The starting design was a 119-residue nanobody (VHH) that could not be placed with confidence on its target, a thioredoxin-like fold domain-containing protein from Methanococcus voltae. None of these binders was made or assayed, and all structures and binding effects are predictions.

Target sequence: MSSKLVFKVYGLGCASCNKLFKDLNDAISDLKEAELKDYETEVLKVEDPKEIFKDVLNIPGLAINDEIMFEQEKPDKKQLIELIKEYLATEN

Starting nanobody: QVQLQESGGGLVQAGGSLRLSCAASGITIIYSSMAWYRQTPGKQRERIAIIRRRGRIRYVDSVKGRFTISRDDAKNTMYLQMNSLIPEDTAVYYCNLYLFSRAKFNHFWGRGTQVTVSS

This is the structural model for those sequences.
């Protein structure tokens, strides 16, 4: 059975947080028929400050399957593709 | 400047144990992912264990159950406990630290430490 990837985007609705959300969805779409073809994917916005600060100190942030990948960074689509590929390479 | 220094390698008989250390300077490891790689002559480096920022750990199958990766954030050091060693574990072992910063992944490498397992 294929694994599931849950992406959590941490942000309070700022421009950089919304751009991260868009670029992440675009990156996932580009990988859908390639590195992600055997994965079910879901992207969630985490916008409640109480929930955000359980996981990160700074926004925007990203987690994959509850593993925090970064905070206070604004990678573009290409960089998010590389991040996803590196995450998948470490899942053994 | 980020520097990684491996130690604890050496010659050991099959069935024996070694503990490798990787001491970091110029960066606190708590915000980074770290990994152990190994390389035998003529082959590409193989990542054998990884420990991520929040402590999530992965191993390749060939070392699973025998090797244990850990980190001590107070000492800014990562460890690899290697038990039940076999001659196929003979390799140069490299410490790797990486983080996403300034919109890219940054990788830092140690110089490696030799592990030799005699039969």
């Amino acid at each position: 059975m294929s694994s599931k990837l849950v992406f959590k985007v941490y942000g309070l609705g700022c421009a950089s947080c919304n751009k991260l959300f868009k670029d992440l969805n675009d990156a996932i779409s580009d990988l859908k028929e390639a590195e992600l073809k055997d994965y079910e994917t879901e992207v969630l916005k985490v916008e409640d400050p109480k929930e955000i600060f359980k996981d990160v100190l700074n926004i925007p942030g990203l987690a994959i399957n509850d593993e925090i990948m970064f905070e206070q960074e604004k990678p573009d689509k290409k960089q998010l593709i590389e991040l996803i590929k590196e995450y998948l390479a470490t899942e053994n | 400047q980020v520097q990684l220094q491996e130690s604890g390698g050496g010659l050991v008989q099959a069935g024996g144990s070694l503990r490798l250390s990787c001491a970091a300077s110029g960066i606190t490891i708590i915000y980074s992912s770290m990994a152990w790689y190994r390389q035998t002559p003529g082959k590409q480096r193989e990542r054998i264990a990884i420990i991520r920022r929040r402590g999530r750990i992965r191993y390749v199958d060939s070392v699973k159950g025998r090797f244990t990766i850990s980190r001590d954030d107070a000492k800014n050091t990562m460890y690899l406990q290697m038990n039940s060693l076999i001659p196929e574990d003979t390799a140069v072992y490299y410490c790797n630290l990486y983080l996403f910063s300034r919109a890219k992944f940054n990788h830092f490498w140690g110089r490696g430490t030799q592990v030799t397992v005699s039969s």

Residues are numbered sequentially along each chain, not by an antibody scheme. Each mutant was built from, and compared with, the reference, meaning the best design up to that point.

Y31R, in CDR1, left the prediction essentially unchanged. Exchanging an aromatic ring for a positive charge did not by itself settle the nanobody on the target, and the reference was kept.

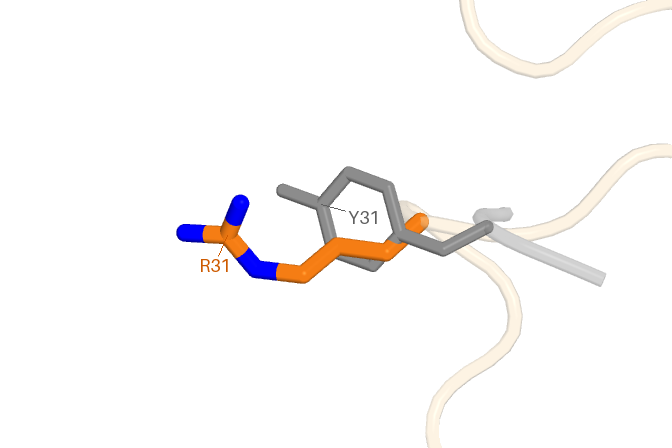
Y31R, with no target residue near enough to draw; close-ups show the old side chain in gray, the new one in orange and target residues in blue. Here and below, any dashes link polar atoms that lie close in one sampled model; only those that persist from model to model count as bonds in the text.

R52K+R56Y, in CDR2, performed on a par with the reference in silico. The mutant kept one positive charge and replaced another with a ring, but its placement remained uncertain and it was set aside.

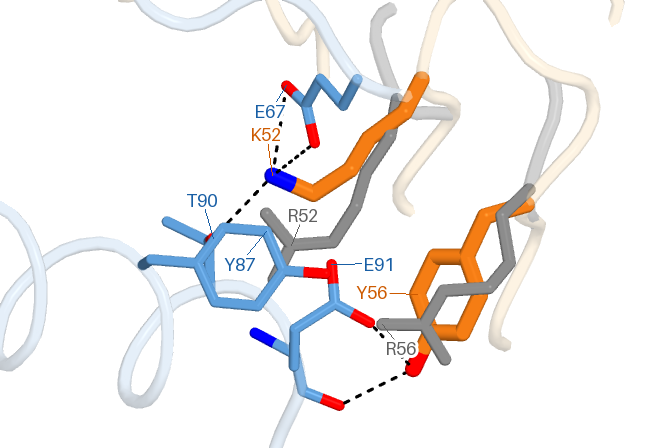
R52K+R56Y near target Glu67, Tyr87, Thr90 and Glu91, with the old binder laid onto the new pose.

R52M+A103N, spanning CDR2 and CDR3, also came out level. Removing a charge from one loop and adding an amide to the other yielded no reliable binding mode.

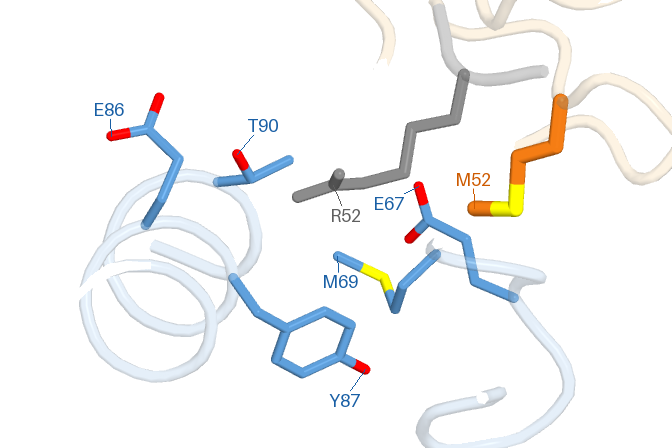
R52M near target Glu67, Met69, Glu86, Tyr87 and Thr90.

R52I+F100L underperformed in silico and was dropped. Both positions became aliphatic, but with neither design confidently placed, no contacts could explain the decline.

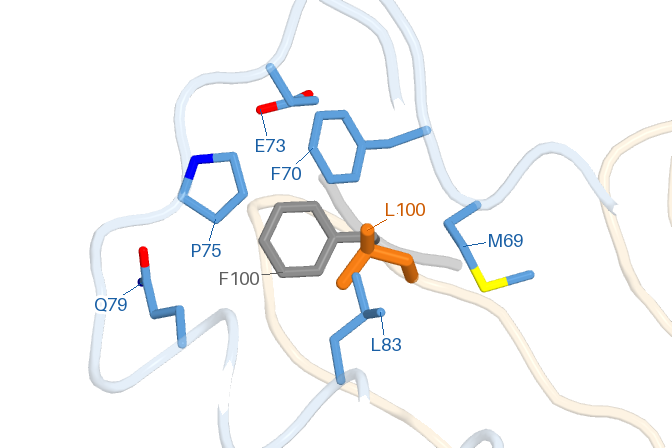
F100L near target Met69, Phe70, Pro75 and Leu83.

R53L+F100Y came out behind in the prediction as well. It removed a CDR2 charge and added a hydroxyl to a CDR3 ring, and again there was no dependable interface to interpret.

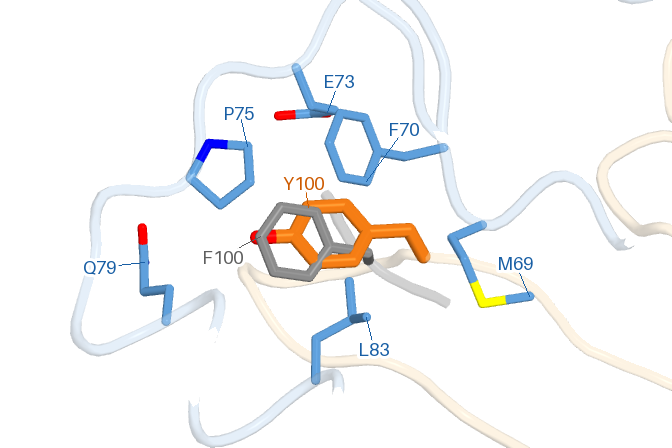
F100Y near target Phe70, Glu73, Pro75 and Leu83.

S101A made no appreciable difference. Without this CDR3 hydroxyl the pose was still unresolved, and the starting design remained the reference.

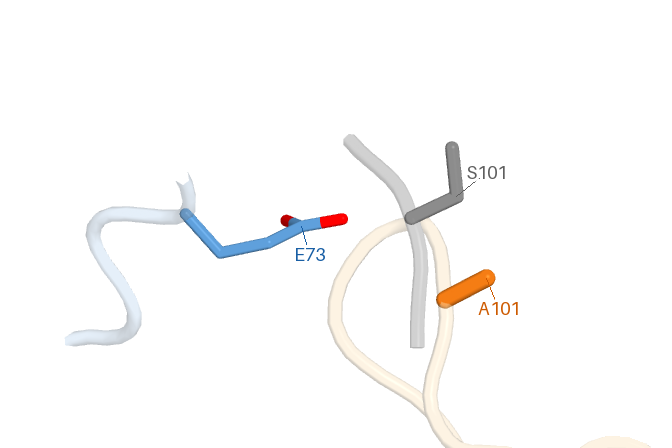
S101A near target Glu73.

Y31R+R53Q outperformed the reference in silico and replaced it. The nanobody now took a defined position. Its Gln53 lay against Glu67 and Ile68 on a target strand and hydrogen-bonded to the Ile68 backbone. Its Arg31 also touched Ile68, formed a salt bridge with target Glu71 and hydrogen-bonded to the backbone of target Asp55. Since Y31R alone had changed little, the gain appeared to require Gln53, whose neutral amide suits exposed backbone, although Arg31 may have cooperated with it.

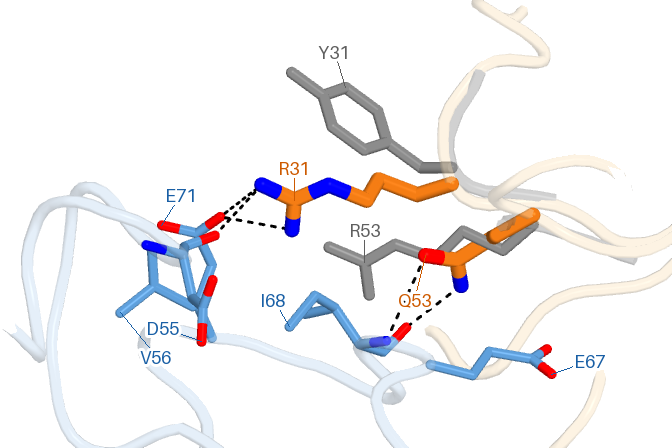
Y31R+R53Q near target Asp55, Glu67, Ile68 and Glu71, with the old binder laid onto the new pose.

F100E+F105M, in CDR3, was expected to be a far weaker binder and was rejected. In the reference, Phe100 rested on target Phe70, Pro75 and Leu83, while Phe105 covered Met69, Leu83 and Glu86. The mutant lost its defined pose. A carboxylate is a poor match for a nonpolar patch flanked by acids, and methionine lacks a ring's broad face, so either mutation could have been responsible.

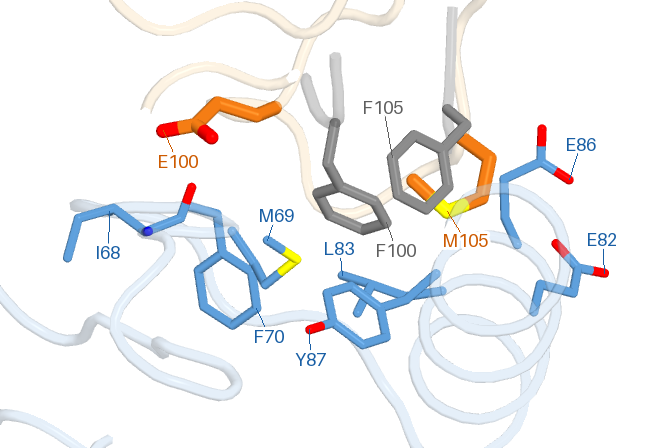
F100E+F105M near target Met69, Phe70, Leu83 and Glu86.

Y98F+F100W came out ahead in the prediction and became the reference. At binder position 98, phenylalanine stayed against target Thr90 but gave up the tyrosine's hydrogen bond to it. Trp100 kept the contacts with target Phe70, Pro75 and Leu83, reached Gln79 and hydrogen-bonded to Glu73. An indole offers both a larger surface and an NH donor, which plausibly suited this patch, but the mutations were not tested separately.

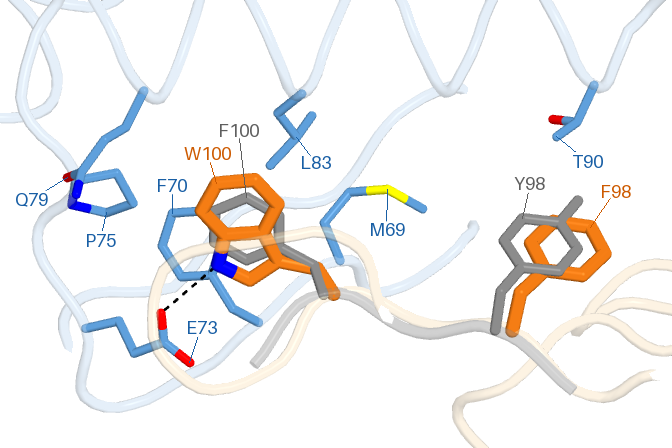
Y98F+F100W near target Phe70, Glu73, Pro75, Gln79, Leu83 and Thr90.

R52K+Q53T was expected to be a weaker binder and was not retained. Lys52 preserved the arginine's salt bridges to target Glu67 and Glu91 and its hydrogen bond to Thr90, but no longer lay against Tyr87. The shorter Thr53 only grazed the target strand and lost the bond to the Ile68 backbone, and binder Arg31 also left Ile68. New contacts from binder Arg47 to the target's Ala89 backbone and Thr90, and from Ile50 to Thr90, apparently did not compensate.

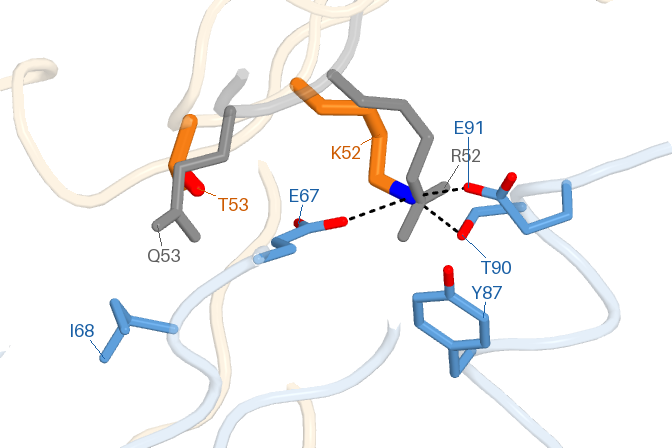
R52K+Q53T near target Glu67, Ile68, Tyr87, Thr90 and Glu91.

Q53R+A103G fell far behind in the prediction, leaving the reference in place. Arg53 touched target Ile68 and gained a salt bridge to Glu71, but lost the glutamine's Glu67 contact and its bond to the Ile68 backbone. Binder Arg31 lost Ile68 and Arg54 lost target Asp66, although Ile50 gained Thr90. Gly103 kept the alanine's backbone hydrogen bond to target Glu73. The longer arginine may have disturbed its neighbors, or glycine may have loosened CDR3.

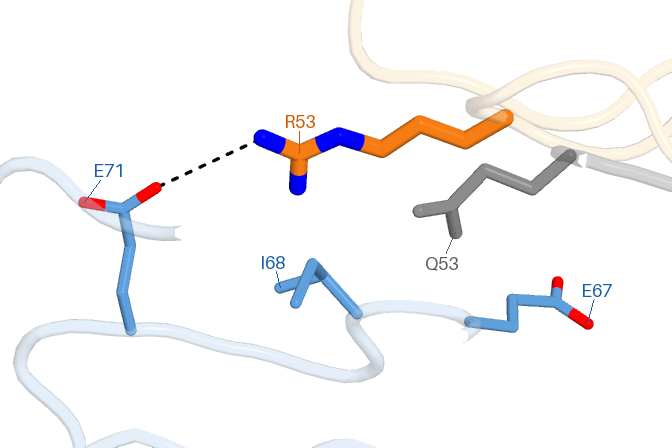
Q53R near target Glu67, Ile68 and Glu71.

R52I underperformed by a wide margin in silico and was discarded. Arg52 had paired with target Glu67 and Glu91, hydrogen-bonded to Thr90 and leaned on Tyr87, linking the strand to a helix. Isoleucine can make none of those polar interactions, and the pose became uncertain. This single mutation marked Arg52 as an anchor, a role that the earlier, unplaced designs could not have revealed.

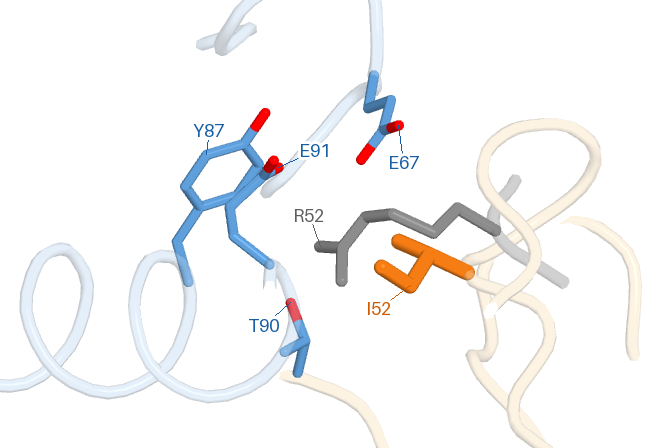
R52I near target Glu67, Tyr87, Thr90 and Glu91.

R52Y+H107M was likewise expected to bind far more weakly, and the reference stood. The mutant had no reliable placement. Binder His107 had only brushed target Glu86, so the likelier cause was the loss of Arg52, since tyrosine cannot form its salt bridges.

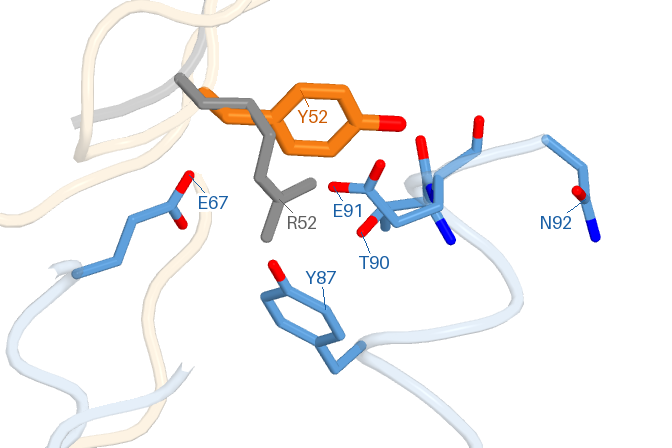
R52Y near target Glu67, Tyr87, Thr90 and Glu91, with the mutant laid onto the earlier design's pose.

F105W outperformed the reference by a large margin in silico and was carried forward. Phe105 had contacted Leu83 and Glu86 on a target helix. Trp105 kept these, extended to Met69 and Tyr87, and made hydrogen bonds with the backbone at Glu82 and Leu83. The gain belonged to this mutation alone and probably reflected fuller coverage of the helix together with the added polar anchoring.

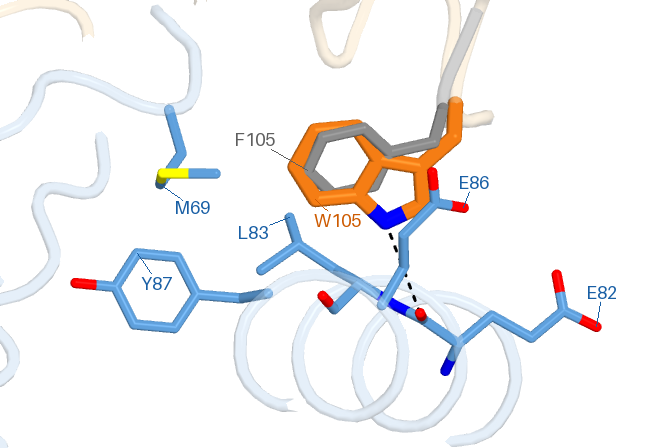
F105W near target Met69, Glu82, Leu83, Glu86 and Tyr87.

Q53R+W105F came out far behind in the prediction and was rejected. Phe105 touched target Met69 and Glu86, but lost Leu83, Tyr87 and the hydrogen bonds to the helix. Arg53 kept the Ile68 backbone bond this time, yet lost Glu67. Binder Arg31 also let go of Asp55 and Ile68, and Arg54 of Glu67. Undoing F105W could account for much of the decline, so the cost of Arg53 remained uncertain.

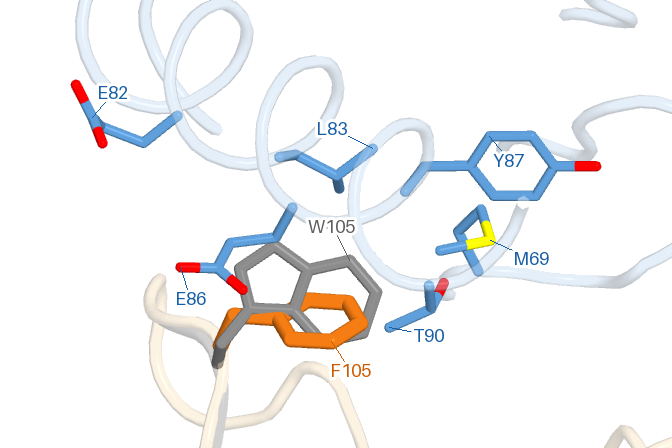
W105F near target Met69, Glu82, Leu83, Glu86 and Tyr87.

R54N+A103Y was expected to be a stronger binder and was adopted. Arg54 had touched target Asp66 and Glu67 and hydrogen-bonded to the Asp66 backbone, whereas Asn54 kept only Glu67 and bonded to the Asn65 backbone instead. Tyr103 retained the alanine's backbone bond to target Glu73, spread over Glu73, Lys74, Pro75 and Gln79, and hydrogen-bonded to the Lys74 backbone. Elsewhere, binder Arg56 lost its salt bridge to Glu67 and Trp105 lost Met69. The added coverage of the target loop offered a plausible explanation, although neither mutation was isolated.

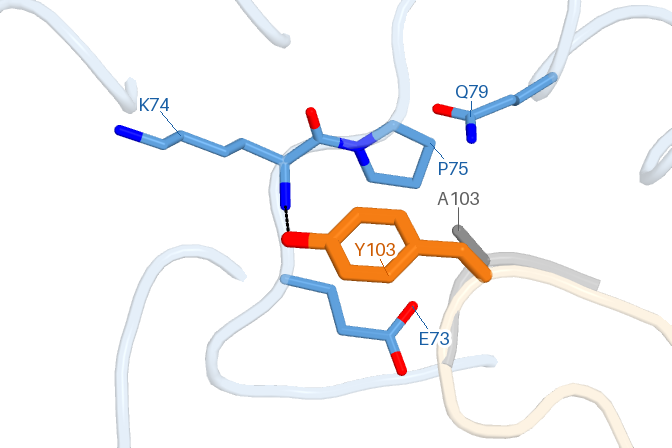
A103Y near target Glu73, Lys74, Pro75 and Gln79.

The best design overall therefore carried Y31R+R53Q+R54N+Y98F+F100W+A103Y+F105W. It had a confidently modelled interface and far outperformed the starting design in silico.

Final nanobody: QVQLQESGGGLVQAGGSLRLSCAASGITIIRSSMAWYRQTPGKQRERIAIIRQNGRIRYVDSVKGRFTISRDDAKNTMYLQMNSLIPEDTAVYYCNLFLWSRYKWNHFWGRGTQVTVSS

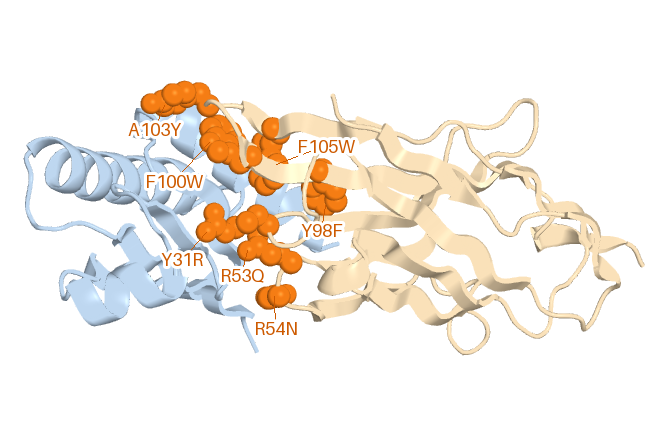
The final complex, with the target in pale blue, the binder in pale orange and side chains that differ from the start as orange spheres.

Taken together, the predictions favored large CDR3 aromatics that can also hydrogen-bond: Trp105 along the target helix from Glu82 to Tyr87, Trp100 over Phe70, Pro75 and Leu83, and Tyr103 on the loop from Glu73 to Pro75. They favored positive charge facing the target's acids, above all Arg52 between Glu67 and Glu91, accompanied by Arg31 at Glu71 and by Arg56 and Arg58 at Glu91. Beside the target backbone at Ile68 and Asn65, the preferred designs had neutral amides, Gln53 and Asn54. Binder Ile50 and Phe98 supplied nonpolar contact with Thr90, and His107 hydrogen-bonded to Glu86.

The single-mutation evidence was clearest for keeping Arg52 and choosing tryptophan over phenylalanine at 105. The predictions argued against an uncharged residue at 52 and, from paired mutations only, against an acid at 100 and arginine or threonine at 53, even where arginine offered an extra salt bridge.